# An antibody Fv against a Curtobacterium DUF3263 protein

## The starting interface

The target is a DUF3263 domain-containing protein from Curtobacterium, possibly one domain of it.

Target sequence: MGTNFGTTQVPKLTSEARNLLEFESAQPRNDRRKEAAIRDTFGYSWVRYQQKLHALVTTQAAVAAYPMVCARVQRISGRNGLRQSVAS

Starting Fv: VH: QVQLQQSDAELVKPGASVKISCKASGYDFYKRAMHWAKQKPEQGLEWIGYIFLLVGSIKYNEKFKGKATLTADKSSSTAYMQLNSLTSEDSAVYFCKRGAFRHWGQGTTLTVSS VL: DIQMTQSPASLSVSVGETVTITCRASENIYDDLAWYQQKQGKSPQLLVYAASKLADGVPSRFSGSGSGTQYSLKINSLQSEDFGSYYCQHSYNELWTFGGGTRLEIK

Computed backbone of the complex, before any changes:
């Protein structure tokens, strides 16, 4: 009985967070078409989108709702994702 | 080529409701949020909210909750904004826009007159 | 909500002059800022996004700059087609707000 199921929930994602995670799930390939789509959808630069996404994918709410997307983003970030986003 | 065609100007009496349409073409309608903005004569722009079918999300500026209702019909690629309980403060040009920044409808002028 | 304070509200200038329009955010918006031009009776047209990136087809006499809470749109060597209204808008979060606008008129 180490959990509090009846009174505590994982914090709910904001609509912005859901939009980001759904977009990332639907368009996982980091290329120029994705960069253009990010600008067109959210109004963010590539660097700003990556900052928002990486801040989001470590949160409890995001991992609980979108475990596969969060895991993939964290794995790619650990290799070279931030270096590539800065270079672009 | 992306096009957003809005419904014609409206002249209505206070207390009425109006439903403004925005028909989209030239892109996958569900893949971008449809936003709405208000511009009163001689004043700036106010963001009203969006409907984003890909995510199934709708978001309103708190100022417009209860005033505006956003809907969309994917099969006709048409977004709608209903404005209720109209007053003279609702007289404005209303724009739809696809996603961030670039693609705007031509605007729909609403005049609320007693 | 993030407040966007735009100045000046209006400006009378001659063709060939250089103009700077400013926009102040009530909190840091991390360069998530756009500038629009709007001609009378028309929809807004994007000039700048991400604070400093020119939209496709925008003449290089337009430039955006700034960071944090302070942002500017500069127009070098004004042309006759540049007169109209200008608005900033933040996209830092989904609760977008616009500046109050700047009307740029021929002196």
């Amino acid at each position: 009985m180490g959990t509090n199921f009846g009174t505590t929930q994982v914090p709910k994602l904001t609509s912005e967070a859901r939009n980001l995670l759904e977009f990332e799930s639907a368009q996982p390939r980091n290329d120029r078409r994705k960069e253009a789509a990010i600008r067109d959808t959210f109004g963010y630069s590539w660097v700003r989108y990556q900052q928002k996404l990486h801040a989001l994918v470590t949160t409890q709410a995001a991992v609980a709702a979108y475990p596969m997307v969060c895991a993939r983003v964290q794995r790619i970030s650990g290799r070279n994702g931030l270096r590539q986003s800065v270079a672009s | 080529q992306v096009q957003l065609q809005q419904s014609d100007a409206e002249l209505v009496k206070p207390g009425a409701s109006v439903k403004i349409s925005c028909k989209a073409s030239g892109y996958d309608f569900y893949k971008r949020a449809m936003h709405w903005a208000k511009q009163k004569p001689e004043q700036g722009l106010e963001w009203i909210g969006y409907i984003f079918l890909l995510v199934g999300s709708i978001k309103y500026n708190e100022k417009f909750k209860g005033k505006a209702t956003l809907t969309a019909d994917k099969s006709s690629s048409t977004a709608y904004m209903q404005l209720n309980s109209l007053t003279s403060e609702d007289s404005a040009v209303y724009f739809c826009k696809r996603g961030a920044f670039r693609h705007w409808g031509q605007g729909t002028t609403l005049t609320v007159s007693s | 909500d993030i407040q966007m304070t735009q100045s000046p509200a209006s400006l009378s200038v001659s063709v060939g002059e250089t103009v700077t329009i400013t926009c102040r955010a009530s909190e840091n918006i991390y360069d998530d800022l756009a500038w629009y031009q709007q001609k009378q009776g028309k929809s807004p047209q994007l000039l700048v996004y991400a604070a400093s990136k020119l939209a496709d087809g925008v003449p290089s006499r337009f430039s955006g700059s700034g960071s944090g809470t302070q942002y500017s749109l500069k127009i070098n060597s004004l042309q006759s087609e540049d007169f109209g209204s200008y608005y900033c808008q933040h996209s830092y979060n989904e609760l977008w707000t616009f500046g109050g606008g700047t009307r740029l008129e021929i002196k």

Numbering runs sequentially along each chain. All structures and binding effects here are computed, and none is measured.

The Fv lies across two helical stretches of the target and an adjoining loop. Heavy-chain CDR-H2 meets the stretch from S15 to E22, with light-chain E94 nearby. Heavy-chain R32 and R98 form salt bridges with target D40, and CDR-H3 follows the target to G43. Light-chain Y30, D32 and Y92 gather around target R48.

Each mutant adds one change to the current lead, which at first is the starting design.

## The heavy chain, from target S15 to G43

What does heavy-chain R32V do in CDR-H1? Computed binding goes down. Arginine lies against target A37 and T41, forms a salt bridge with D40 and hydrogen-bonds to T41. Valine, short and uncharged, only grazes D40. Losing both reach and polar bonds probably explains the drop, and R32 stays.

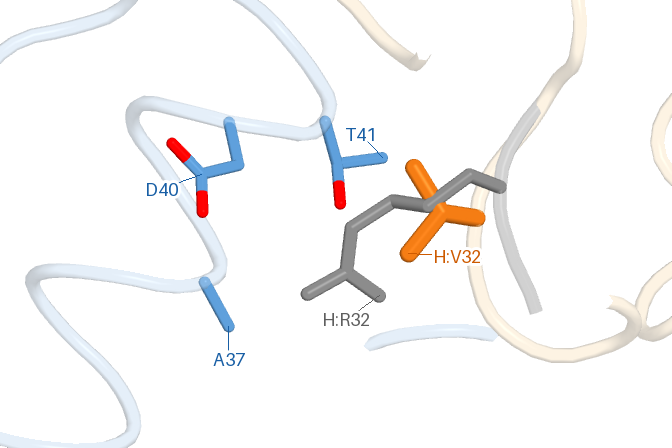
Heavy-chain R32V beside target A37, D40 and T41, with the old side chain gray, the new one orange and the target's residues blue. Each close-up shows one of several predicted models, with close polar atoms joined by dashes; some don't hold up in repeat predictions, and the text doesn't count them.

How does heavy-chain S57T fare in CDR-H2? It brings a predicted gain. Threonine keeps serine's hydrogen bond to target N19 and also rests against S15 and R18, while the backbone of heavy-chain V55 gains a hydrogen bond to R18. The extra methyl group seems to fill space without sacrificing the hydroxyl. This mutant becomes the current lead.

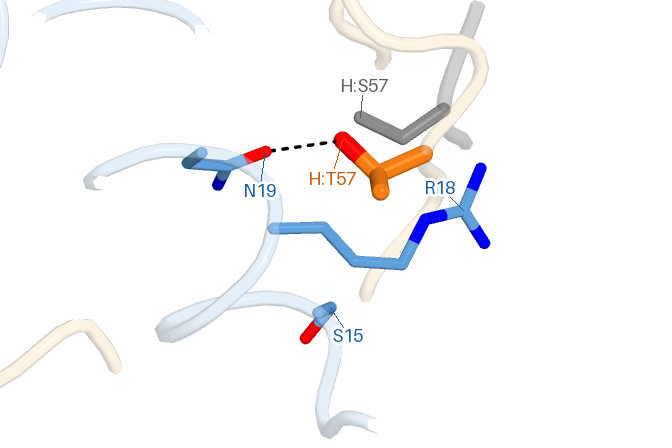
Heavy-chain S57T with target S15, R18 and N19.

What follows from heavy-chain A100W in CDR-H3? The predicted loss is large. Tryptophan preserves the backbone-to-backbone hydrogen bond with target D40 and adds contact with R39, F42 and G43. However, heavy-chain F101 leaves G43, and light-chain Y92 loses a hydrogen bond to R48. The bulky ring may unsettle its neighbors, so more contact at one position need not mean a better fit.

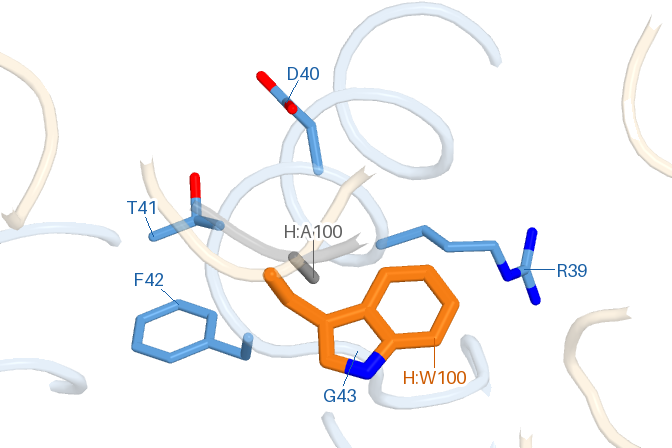
Heavy-chain A100W with target R39 through G43.

What happens with heavy-chain V55Q in CDR-H2? It is computed to be strongly unfavorable. Valine sits against target R18, N19 and E22, with its backbone bonded to R18. Glutamine keeps only the N19 and E22 contacts, and heavy-chain R32 loses its hold on T41. A longer, polar side chain probably fits poorly this close to the helix.

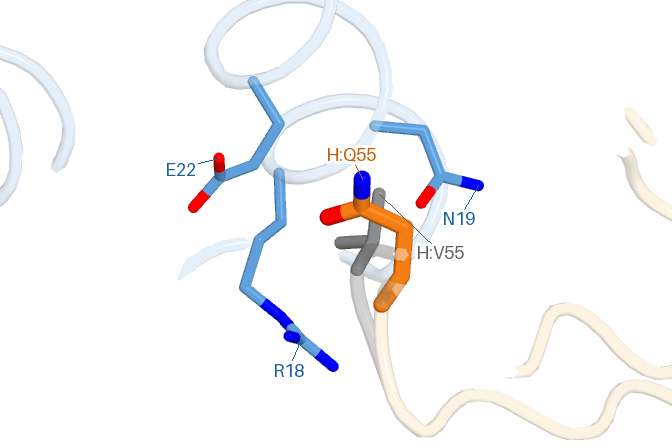
Heavy-chain V55Q with target R18, N19 and E22.

And heavy-chain Y50H, in the same loop? Predicted affinity is much lower. Tyrosine hydrogen-bonds to target N19, whereas histidine scarcely reaches it, and heavy-chain T57 slips off R18. Histidine can form hydrogen bonds too, but it appears too short to stand in for the tyrosine hydroxyl.

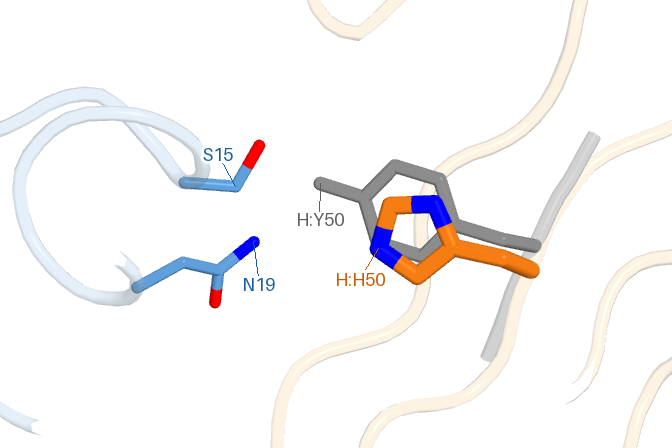
Heavy-chain Y50H with target S15 and N19.

## CDR-L1 and the center of CDR-H2

What is the effect of light-chain D32E in CDR-L1? Computed binding goes up. In the current lead, aspartate hydrogen-bonds to the backbone of target S45. Glutamate keeps that bond, adds one to the S45 side chain and lies along Y44, S45 and R48. Its extra methylene likely brings the same charge closer to the target loop. Although light-chain Y92 loses a hydrogen bond to R48, this mutant becomes the current lead.

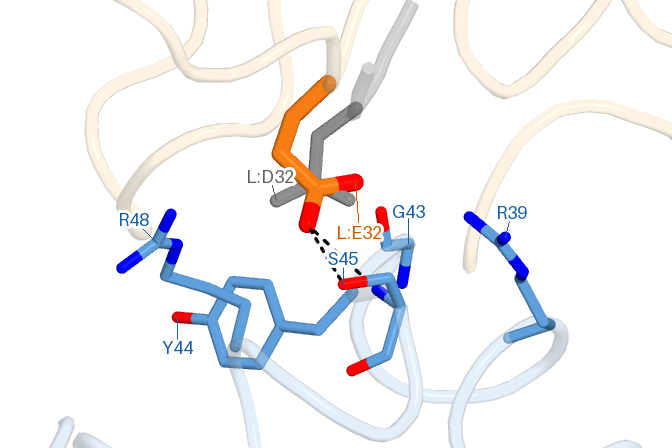
Light-chain D32E with target Y44, S45 and R48 among the residues drawn.

How does heavy-chain F52L affect the fit of CDR-H2? The change is predicted to be very harmful. Phenylalanine spans target N19 and T41, while leucine meets F23 and T41. Heavy-chain A33 and Y50 move against T41 and H35 bonds to the D40 backbone, but R32 loses T41 and V55 loses its packing against R18. This rearrangement suggests that a flat ring seats the two helical stretches better than a branched chain does.

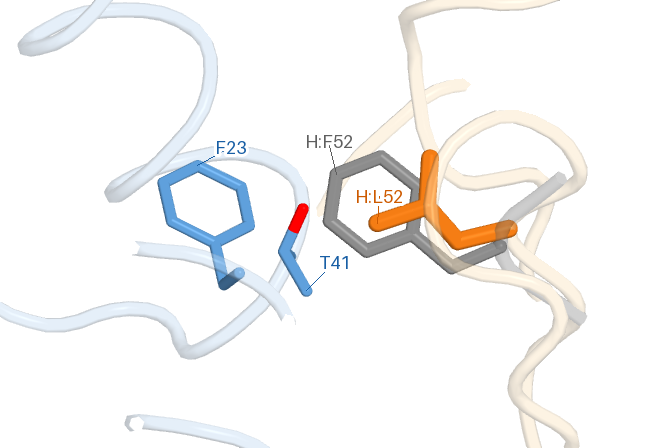
Heavy-chain F52L with target F23 and T41, the old binder laid onto the new pose.

What about light-chain E32Y? Computed binding goes down sharply. Tyrosine still touches target Y44, S45 and R48 and hydrogen-bonds to S45, but the bond to the S45 backbone is gone. Light-chain Y30 also leaves R48, and the backbone bond of Y92 switches from K52 to R48. A bulky, neutral ring seems less suited than a flexible acid to this positively charged neighborhood.

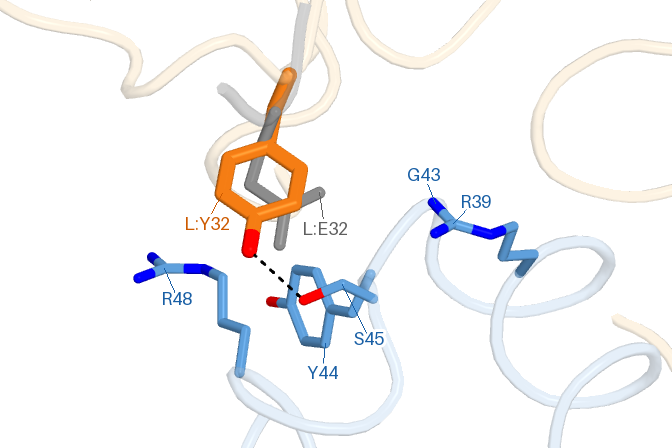
Light-chain E32Y with target Y44, S45 and R48 among the residues drawn.

Does light-chain Y30N matter in CDR-L1? It is predicted to be harmless, with no clear benefit. Asparagine rests against target R48 as tyrosine does. Light-chain E32 gains a salt bridge with R48, and the Y92 backbone trades K52 for R48. The ring appears dispensable here, but the current lead keeps Y30.

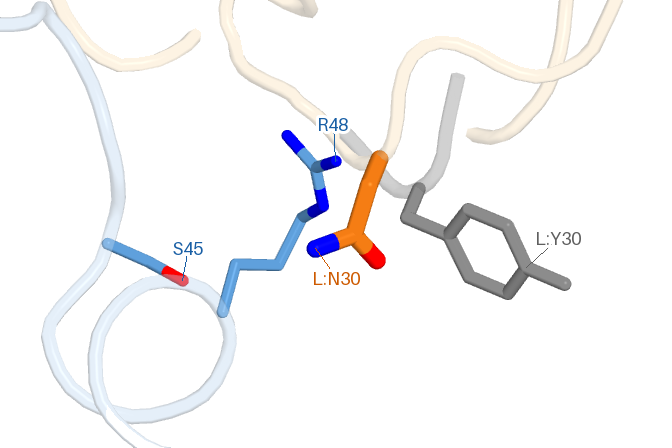
Light-chain Y30N with target S45 and R48.

What does heavy-chain F52Y do? Predicted affinity is about the same. Tyrosine spans target N19 and T41 just as phenylalanine does, and its hydroxyl finds no steady partner on the target. Together with the leucine mutant, this points to the aromatic ring as the useful feature. F52 stays.

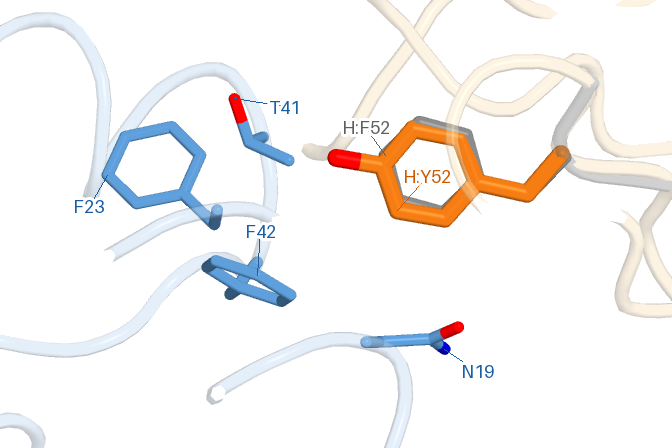
Heavy-chain F52Y with target N19, F23, T41 and F42.

What comes of heavy-chain G56F in CDR-H2? The result is a large predicted loss. Glycine only brushes target R18, and phenylalanine makes no lasting contact with the target. Neighboring heavy-chain V55 loses its packing against R18. Glycine allows backbone angles that other residues resist, so the loop may need it to keep its shape.

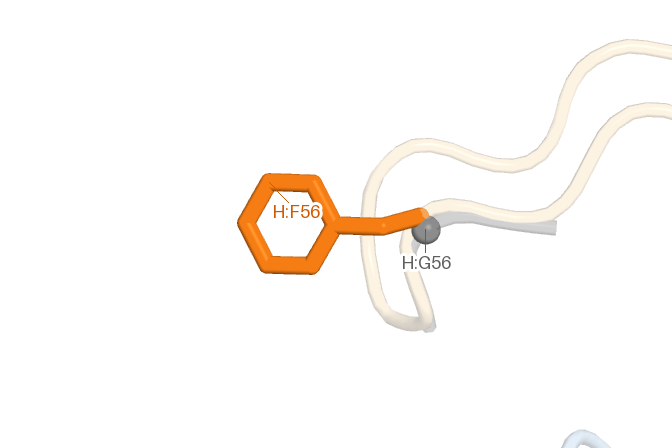
Heavy-chain G56F, with no target residue close enough to be drawn.

## CDR-L3 and CDR-H1

How does light-chain E94Y fare in CDR-L3? It is computed to be highly unfavorable. Glutamate hydrogen-bonds to target S15 and the backbone of E16, while tyrosine merely leans on E16. Heavy-chain T57 loses S15 and R18, and new salt bridges from light-chain E32 to R48 and K52 do not compensate. The carboxylate probably suits the start of this helix, where backbone NH groups tend to be exposed.

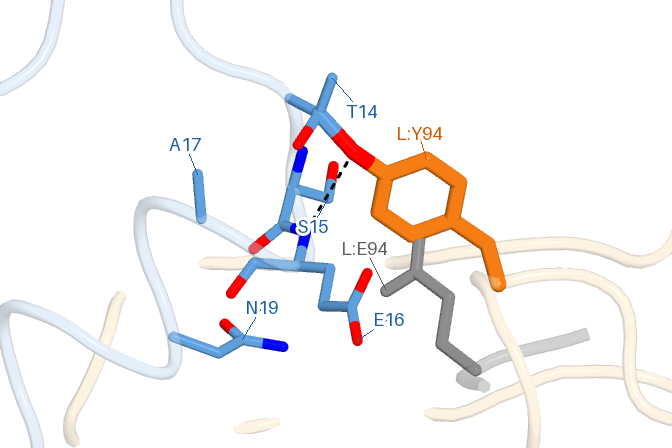
Light-chain E94Y with target T14, S15, E16, A17 and N19.

What happens when the change is heavy-chain R32K? Predicted affinity is lower. Lysine retains the salt bridge with target D40 and the hydrogen bond to T41, but lacks arginine's close packing against both. Charge alone seems insufficient, and the broad, flat guanidinium group likely supplies useful surface.

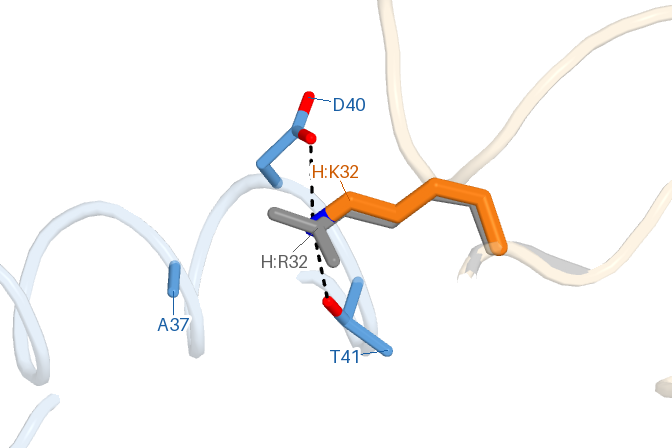
Heavy-chain R32K with target A37, D40 and T41.

And with heavy-chain R32N? Computed binding goes down steeply. Asparagine makes only glancing contact with target T41, giving up the hydrogen bond and the D40 salt bridge, and heavy-chain T57 loses R18. Like valine, it lacks length and charge, though the contacts do not clearly explain why its loss is larger.

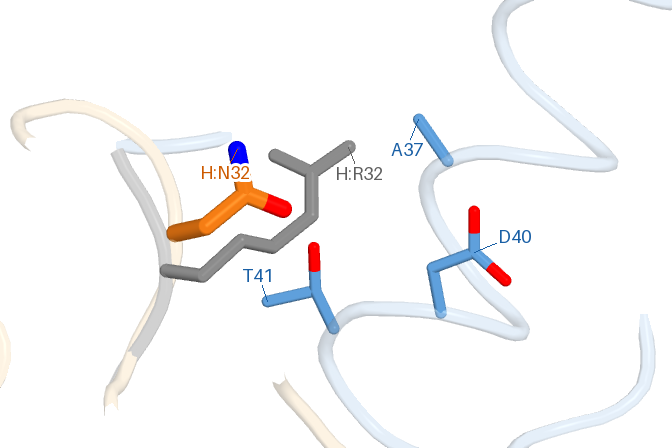
Heavy-chain R32N with target A37, D40 and T41.

What does light-chain N93Y do in CDR-L3? It is predicted to be very harmful. Both side chains only skim target E16, Y44 and K52, and light-chain Y92 even gains a hydrogen bond to R48. The contacts do not explain this result. Asparagine may help shape the loop, but that is conjecture.

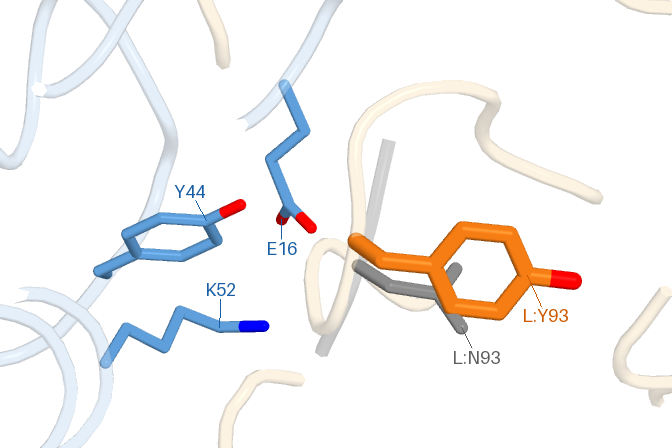
Light-chain N93Y with target E16, Y44 and K52.

## The tip of CDR-H2

What is the effect of heavy-chain V55A? The change is predicted to be helpful. Alanine gives up valine's packing against target R18 but keeps the backbone bond to it and the contacts with N19 and E22. Heavy-chain L54 now reaches A26, light-chain E32 forms a salt bridge with R48, and the Y92 backbone shifts from K52 to R48. A smaller side chain may let the loop settle closer, which would also fit the predicted loss with glutamine. This mutant becomes the current lead.

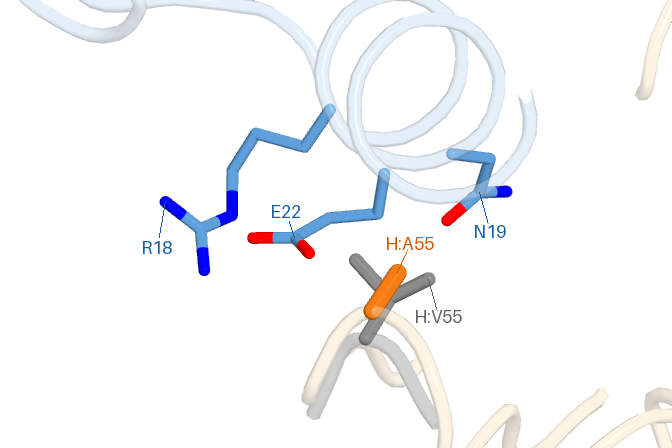
Heavy-chain V55A with target R18, N19 and E22.

## What this target wants from a binder

The best design carries heavy-chain V55A+S57T and light-chain D32E. It shows a large predicted gain over the start, and its interface is modelled with confidence.

Final Fv: VH: QVQLQQSDAELVKPGASVKISCKASGYDFYKRAMHWAKQKPEQGLEWIGYIFLLAGTIKYNEKFKGKATLTADKSSSTAYMQLNSLTSEDSAVYFCKRGAFRHWGQGTTLTVSS VL: DIQMTQSPASLSVSVGETVTITCRASENIYDELAWYQQKQGKSPQLLVYAASKLADGVPSRFSGSGSGTQYSLKINSLQSEDFGSYYCQHSYNELWTFGGGTRLEIK

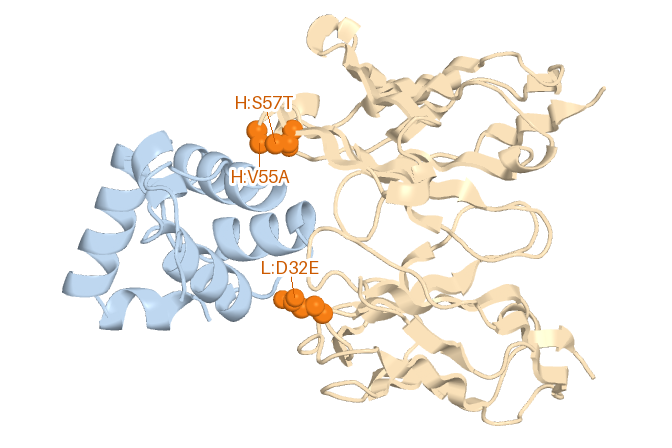
The whole final complex, with the target pale blue, the binder pale orange and the side chains that differ from the start as orange spheres.

At target D40 and T41, the predictions favor arginine at heavy-chain 32 over lysine or shorter, neutral residues. Along the helix bearing N19, they favor heavy-chain tyrosine at 50, an aromatic ring at 52, a small alanine at 55, glycine at 56 and threonine at 57.

On the light chain, they favor glutamate at 32, facing target Y44, S45 and R48, and at 94, facing S15 and E16. Position 30 accepts asparagine as well as tyrosine. Heavy-chain R98 at target D40, heavy-chain F101 and light-chain S91 at G43, and light-chain Y92 at R48 also support the modelled interface, but their importance is untested.

The predictions argue against large rings at heavy-chain 56 and 100 or light-chain 32, 93 and 94, and against heavy-chain histidine at 50, leucine at 52 or glutamine at 55. They favor small adjustments of size that preserve the residue's hydrogen bonds to the target.